The target was an acyl carrier protein from Actinomycetes: MTTDQSVEQGSRAAIERELLSFLEQRLRTSVAPDRDLFAEGLITSLFAMELVVQLEQTFDVSIVGPDLKMDSFRSVNAMADLVHRLQRAAPTDGA

The starting nanobody, numbered sequentially along its chain, was: EVQLVESGGGLVQAGGSLGLSCSASGLPSKYYSLGWYRQAPGKQREFVARISFVGYPRYADTVKGRFTISRDNAKNTVYLQMNSLKPEDTAVYYCSSHLPRTPPYWGQGTLVTVSS

The two are predicted to dock like this:
């Protein structure tokens, strides 16, 4: 198996690592990737809207329409899956 | 004040290589994507490459495999390595910075001329 640095930077694991870094800094605690952040009270709906902005900016993606729902942000795993899919989508503005 | 300052443009023979760089200062957020667009005379400005804060690159189909974009977040600088240059790559190359739902910032441009 051969790993390219640019593939690794866009990989599912790299996205998870960035998300964990951000969340653990903001929440000041470790976050398992499969934890339900809403049910465990780690984030509120208002904080989830901040996550939308953070994800869009950090990863240069657009989160709109059916993706803009609570399940998309329920866990680090859910957010990483969403970002990974959106990064692979065709560029929208001629990119 | 936001400033995007390009360097590295010039005259190069077809098949040659040229490296561009752009230093960004004064951006309101560290999360801006940095990129390159180009405009040939009489044409609309077109996308060349863009790289996200986390280093994920995107390329126009016309430059894939020939151009490589990279960034140094500590220096807030973006680079474009252009290889296997063709006369049709002749254009003014603009450095750009992008944040979703926000108007981009633009540099003044640097001319790249590829002679046959």
């Amino acid at each position: 198996m051969t790993t390219d640095q640019s593939v690794e930077q866009g990989s599912r694991a790299a996205i998870e690592r960035e998300l964990l870094s951000f969340l653990e800094q903001r929440l000041r605690t470790s976050v398992a990737p499969d934890r339900d952040l809403f049910a465990e009270g780690l984030i509120t709906s208002l904080f989830a809207m901040e996550l939308v902005v953070q994800l869009e900016q950090t990863f240069d993606v657009s989160i709109v329409g059916p993706d803009l729902k609570m399940d998309s942000f329920r866990s680090v795993n859910a957010m990483a899956d969403l970002v990974h899919r959106l990064q692979r989508a065709a560029p929208t503005d001629g990119a | 004040e936001v400033q995007l300052v390009e360097s590295g443009g010039g005259l190069v023979q077809a098949g040659g290589s040229l490296g561009l760089s752009c230093s960004a200062s004064g951006l309101p957020s560290k999360y801006y994507s940095l990129g390159w667009y180009r405009q040939a005379p009489g044409k609309q400005r077109e996308f060349v490459a863009r790289i996200s804060f986390v280093g994920y690159p995107r390329y126009a189909d016309t430059v894939k495999g020939r151009f490589t974009i990279s960034r140094d977040n500590a220096k807030n600088t973006v680079y474009l390595q252009m290889n296997s240059l063709k006369p049709e790559d002749t254009a003014v190359y603009y450095c750009s910075s992008h944040l979703p739902r926000t108007p981009p910032y633009w540099g003044q441009g640097t001319l790249v001329t590829v002679s046959s």

All structures and shifts in binding described here came from computation, not experiment.

The first mutant had glycine in place of the nanobody's Ser52 (CDR2) and proline in place of Leu99 (CDR3), which had rested against the target's Phe59 and Gln57, respectively. It seemed, by prediction, to bind less strongly than the baseline, here the starting design. No reliable binding arrangement emerged. Glycine loosens a backbone and proline constrains it, so either could have reshaped its loop.

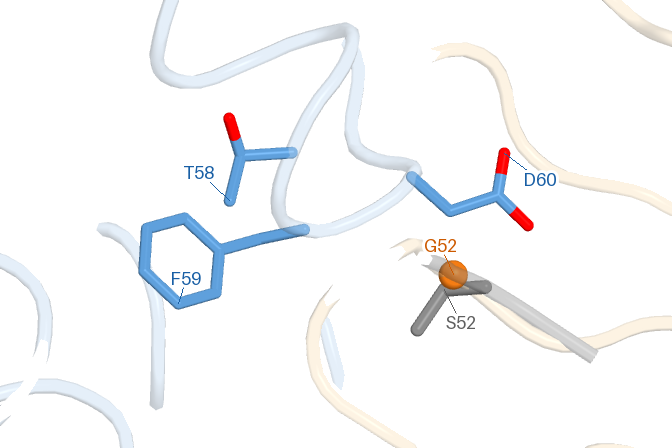
Glycine in place of Ser52 near the target's Thr58, Phe59 and Asp60, with the old side chain gray, the new one orange and target residues blue. Here and below, any dashes link polar atoms that lie close in one sampled model; the text follows the consensus of the predictions, so the two can differ.

Next came serine in place of Tyr31 (CDR1) and glutamate in place of Arg101 (CDR3). The tyrosine had hydrogen-bonded to the target's Gln54 and touched Gln57 and Thr58, while the arginine had a salt bridge to the target's Glu56. The predicted grip was far weaker, with no dependable pose. Serine lacks the ring's surface, and glutamate probably faced a like charge.

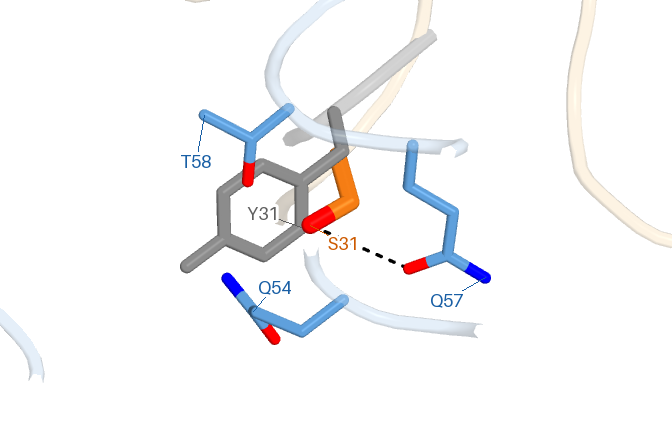
Serine in place of Tyr31, with the target's Gln54, Gln57 and Thr58.

Leucine in place of Ser52 and histidine in place of Arg101 altered the contacts with the target's Phe59 and Glu56. This pair was expected to leave the nanobody much less able to bind. Its placement was uncertain, but histidine, short and mostly neutral, would be a poor stand-in for a salt-bridging arginine.

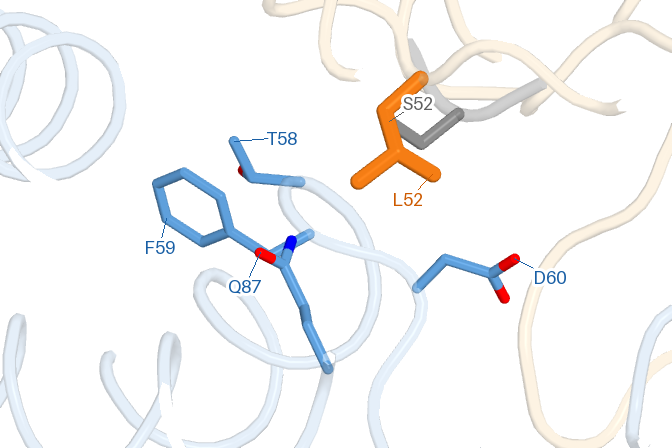
Leucine in place of Ser52, with the target's Thr58, Phe59, Asp60 and Gln87.

Another mutant put histidine in place of Tyr31, on the target's Gln54, Gln57 and Thr58, and threonine in place of Val54 (CDR2), on the target's Glu18 and Phe59. Modelled binding appeared far weaker, and the complex was poorly defined. Both new residues are more polar, which may have cost nonpolar packing.

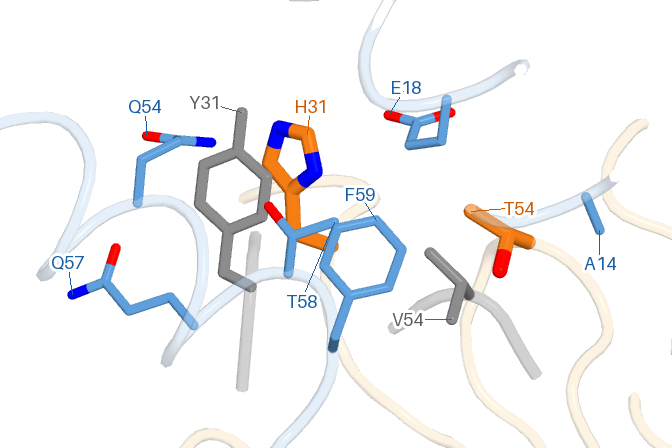
Threonine in place of Val54 and histidine in place of Tyr31, with the target's Glu18, Gln54, Thr58 and Phe59.

In CDR3, methionine in place of Leu99 came with isoleucine in place of Pro100. Both old residues had touched the target's Gln57, and the proline also met Glu56. The computed grip was about as firm as before, so the baseline stayed. Met99 kept the target's Gln57, Ile100 lay against its Glu56 and Ser62, and the nanobody's Arg58 gained a salt bridge to the target's Asp60. These positions apparently tolerated some other nonpolar shapes.

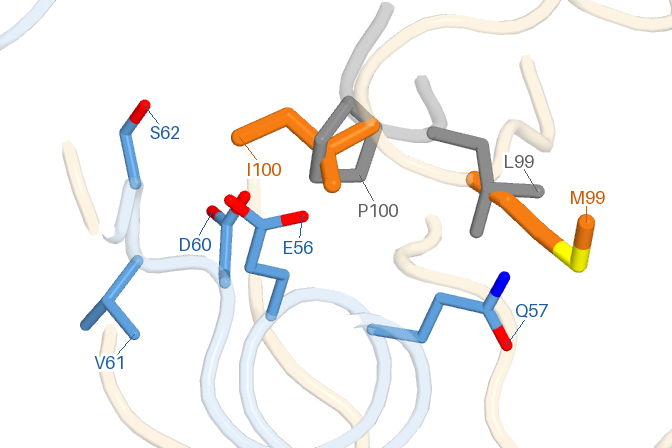
Isoleucine in place of Pro100 and methionine in place of Leu99, with the target's Glu56, Gln57 and Ser62.

Glycine in place of Lys30 (CDR1) was paired with asparagine in place of Arg58 (CDR2). The lysine had no consistent partner, and the arginine only grazed the target's Asp60, Val61, Leu86, Gln87 and Pro91. The mutant was predicted to be much less able to bind and had no trustworthy pose. Such light contacts hardly explain that, though losing two positive charges near an acidic surface may have mattered.

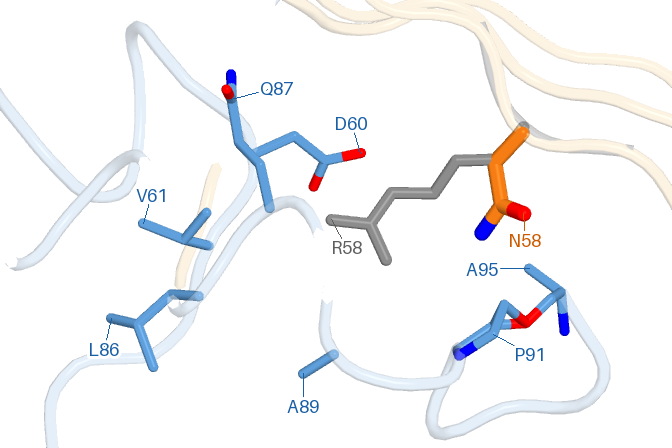
Asparagine in place of Arg58, overlaid on the baseline pose, with the target's Asp60, Val61, Gln87 and Pro91.

Tyrosine in place of Ser33 (CDR1), which had brushed the target's Asp60, accompanied asparagine in place of Arg101, the partner of the target's Glu56. The model suggested far weaker binding and gave no clear arrangement. The ring may have crowded a small space, and asparagine cannot form a salt bridge.

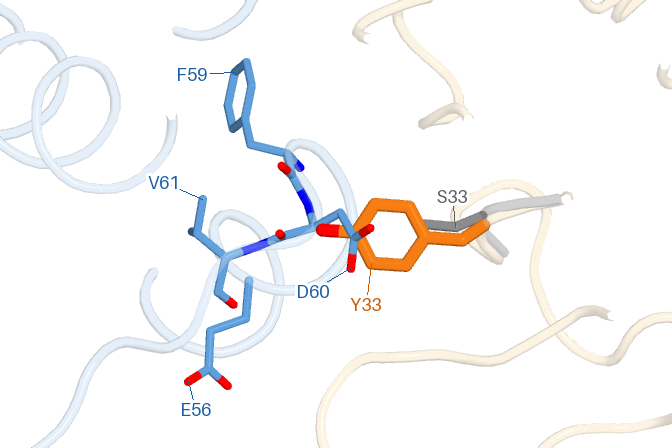
Tyrosine in place of Ser33, overlaid on the baseline pose, with the target's Glu56, Phe59, Asp60 and Val61.

The next changes were tryptophan in place of Arg50 (CDR2), which had a salt bridge to the target's Asp60, and glycine in place of Pro100, which had lain against the target's Glu56 and Gln57. The expected hold was much looser, without a settled pose. A lost charge pair and a floppier CDR3 were both plausible causes.

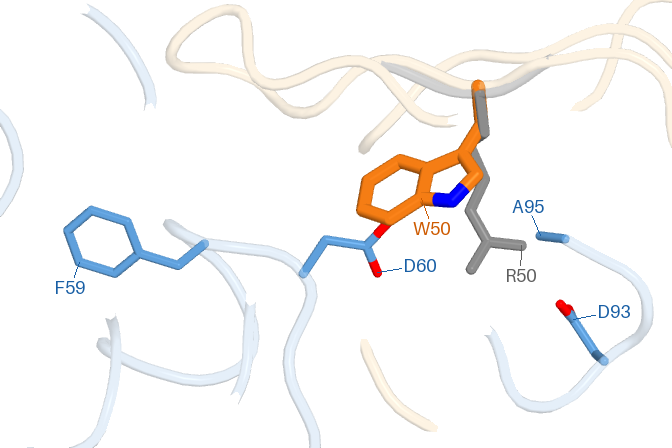
Tryptophan in place of Arg50, overlaid on the baseline pose, with the target's Phe59, Asp60, Asp93 and Ala95.

Isoleucine in place of Arg50 and proline in place of Phe53 (CDR2) replaced the residues meeting the target's Asp60 and Thr58. They left the nanobody far less able to bind in the prediction, which could not place it reliably. Isoleucine offers an aspartate no charge, and proline may have bent the loop.

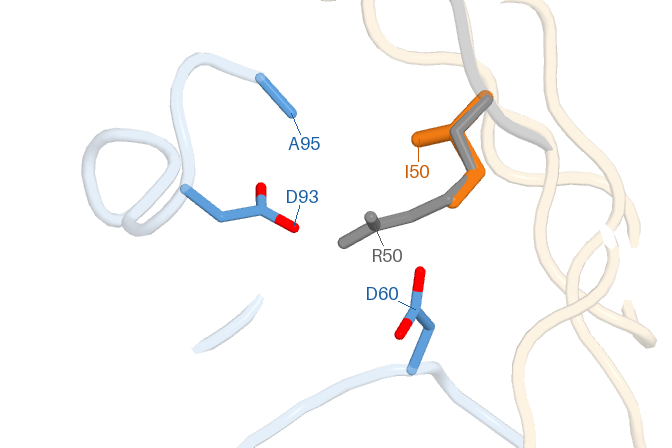
Isoleucine in place of Arg50, overlaid on the baseline pose, with the target's Asp60, Asp93 and Ala95.

Two aromatics followed: tryptophan in place of Tyr31, the hydrogen-bond partner of the target's Gln54, and phenylalanine in place of Arg58, which had skimmed the target's Asp60 and nearby residues. Predicted binding looked far weaker, and the pose was unresolved. Tryptophan may have been too bulky, or the arginine's charge may have been missed.

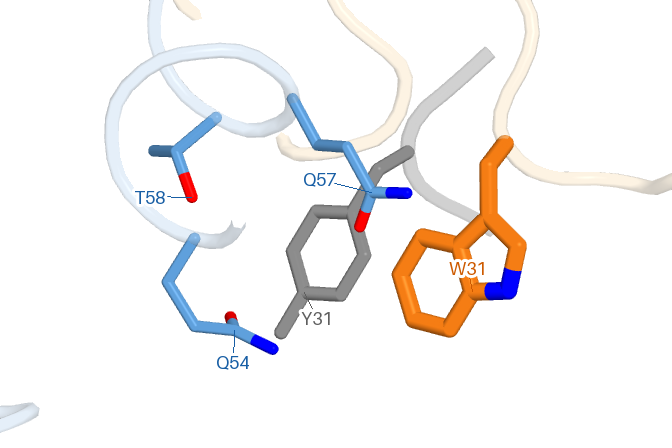
Tryptophan in place of Tyr31, with the target's Gln54, Gln57 and Thr58.

Arginine in place of Pro100, beside the target's Glu56 and Gln57, was combined with aspartate in place of Pro104, a CDR3 residue with no lasting target contact. This yielded a firmer predicted grip, and both changes entered the baseline. Arg100 touched the target's Val53, Glu56 and Gln57 and added a second salt bridge to Glu56. The nanobody's Arg50 now also packed against the target's Asp60, and its His98 hydrogen-bonded to that aspartate. The new charge pair was a likely contributor, though Asp104, still without a steady partner, could have acted indirectly.

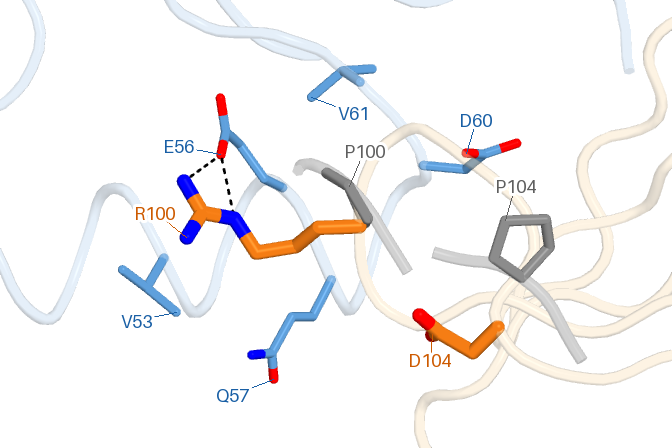
Arginine in place of Pro100 and aspartate in place of Pro104, with the target's Val53, Glu56, Gln57 and Asp60.

On that baseline, tyrosine in place of Arg100 and asparagine in place of Arg101 replaced both salt-bridge partners of the target's Glu56. The mutant was expected to be much less able to bind. No convincing pose was found, possibly because neither residue could balance the glutamate's charge.

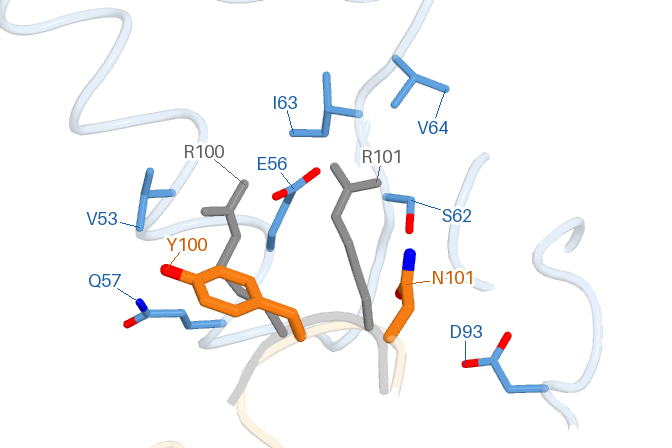
Tyrosine in place of Arg100 and asparagine in place of Arg101, overlaid on the baseline pose, with the target's Val53, Glu56 and Gln57.

Methionine in place of Tyr31, now against the target's Gln54 and Thr58, went with leucine in place of Arg101, at the target's Glu56. Computed binding seemed far weaker, with an uncertain pose. Arg100 apparently could not make up for losing the ring and the neighboring charge together.

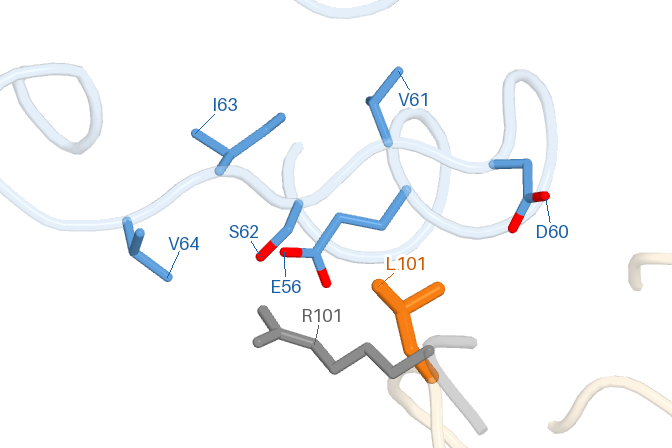
Leucine in place of Arg101, with the target's Glu56, Ser62, Ile63 and Val64.

Phenylalanine in place of Tyr56 (CDR2), which had leaned on the target's Gln87, was tried with proline in place of Arg101, at the target's Glu56. The modelled grip was much less firm and the placement unreliable. The first change removed only a hydroxyl, so suspicion fell more on the proline, which removed a charge and restricted the backbone.

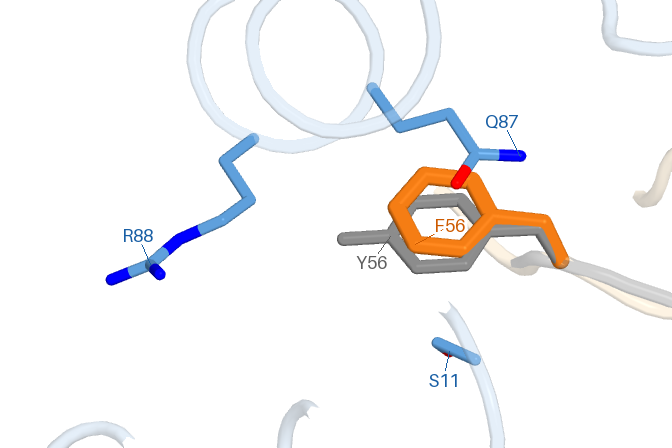
Phenylalanine in place of Tyr56, overlaid on the baseline pose, with the target's Ser11, Gln87 and Arg88.

Then came threonine in place of Ser52, against the target's Phe59, and glycine in place of Arg101, against its Glu56. The nanobody was predicted to be far less able to bind, with no well-defined complex. The missing salt bridge could have masked any effect of threonine's extra methyl group.

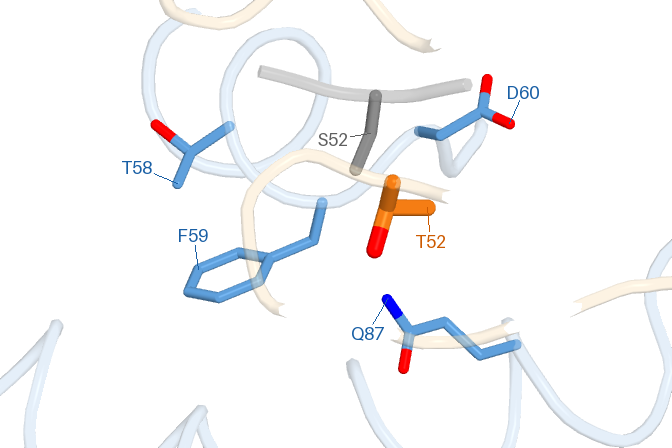
Threonine in place of Ser52, with the target's Thr58, Phe59, Asp60 and Gln87.

Histidine in place of Arg50 and asparagine in place of Arg100 changed salt-bridge partners of the target's Asp60 and Glu56, respectively. Binding appeared far weaker in the model, and no pose was dependable. Since uncharged residues had served at position 100 before, Arg50 was perhaps the greater loss.

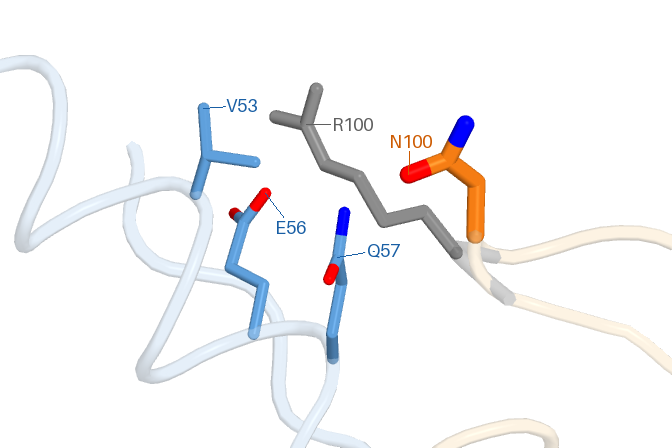
Asparagine in place of Arg100, overlaid on the baseline pose, with the target's Val53, Glu56 and Gln57.

Phenylalanine in place of Leu99, on the target's Gln57, joined leucine in place of Arg101, on its Glu56. The result was a less firm predicted grip. Phe99 still met the target's Gln57, but Leu101 had no steady partner. The nanobody's Phe53, Val54 and Arg58 gained contacts with the target's Glu18, Gly10 and Pro91, respectively. Meanwhile its Arg58 and His98 lost hydrogen bonds to the target's Gln87 backbone and Asp60, and its Arg100 left Gln57. The gains apparently did not cover these losses and the missing salt bridge.

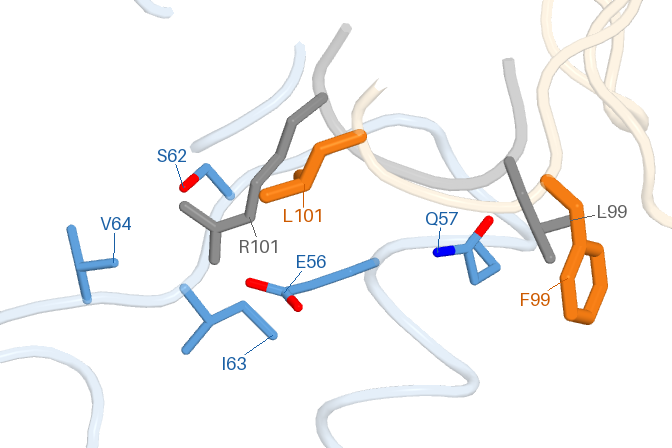
Leucine in place of Arg101 and phenylalanine in place of Leu99, with the target's Glu56, Gln57 and Ser62.

In CDR2, aspartate in place of Val54, which had touched the target's Glu18 and Phe59, came with glutamine in place of Tyr59, which had no regular contact. This was expected to leave the nanobody much less able to bind. The pose was unclear, but a carboxylate between a glutamate and a nonpolar ring would probably be unwelcome.

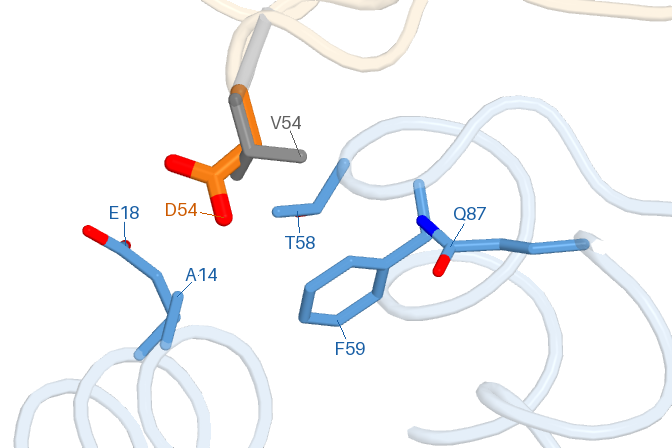
Aspartate in place of Val54, overlaid on the baseline pose, with the target's Ala14, Glu18 and Phe59.

Asparagine in place of Ser52, against the target's Phe59, was combined with proline in place of Arg100, which had touched the target's Val53 and Gln57 and formed a salt bridge to Glu56. The mutant was predicted to bind far more strongly and became the baseline. Asn52 kept its packing on the target's Phe59 and hydrogen-bonded to that residue's backbone. The restored Pro100 lay against the target's Glu56 and Gln57, with its backbone hydrogen-bonded to Gln57.

The pose also shifted. The nanobody's Ser33 gained a hydrogen bond to the target's Asp60, and its Phe47 and Arg50 reached the target's Gly94. Lost were Arg50's packing on the target's Asp60 and the hydrogen bonds from the nanobody's Arg58 and His98 to the target's Gln87 and Asp60. Asparagine's amide may have reached a backbone group that serine could not, but neither change was tested alone.

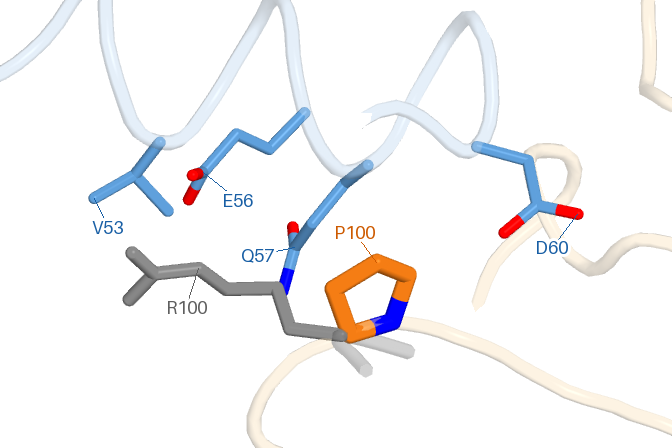
Proline in place of Arg100, with the target's Val53, Glu56, Gln57 and Asp60.

That mutant was the best overall, with a confidently modelled interface and far stronger predicted binding than the start. It differed from the start only by Asn52 and Asp104: EVQLVESGGGLVQAGGSLGLSCSASGLPSKYYSLGWYRQAPGKQREFVARINFVGYPRYADTVKGRFTISRDNAKNTVYLQMNSLKPEDTAVYYCSSHLPRTPDYWGQGTLVTVSS

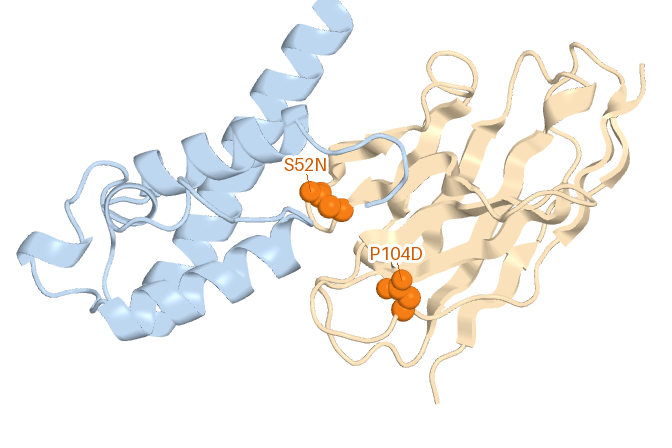
The final complex, with the target pale blue, the nanobody pale orange and side chains that differ from the start as orange spheres.

The predictions favored positive charge facing the target's Glu56 and Asp60. The nanobody's Arg101 served the former, and its Arg50 and Arg58 the latter, helped by a hydrogen bond from Ser33. Every mutant replacing one of these arginines fared worse, although each also carried a second change.

Around those salt bridges, the models favored asparagine at nanobody position 52 for the target's Phe59 backbone, and nonpolar Phe53 and Val54 against the target's Glu18, with the valine also covering Phe59. Tyrosines at nanobody positions 31 and 56 met the target's Thr58 and Gln87. Leucine or methionine at 99 and proline at 100 suited the target's Gln57, though 100 also accepted isoleucine or arginine. The framework's Phe47 and Asp61 reached the target's tail around Thr92, but were never varied.

Within the limits of paired changes, the predictions argued against removing those arginines, replacing Tyr31, putting bulk at 33, making 54 polar, or placing acidic side chains opposite the target's glutamates.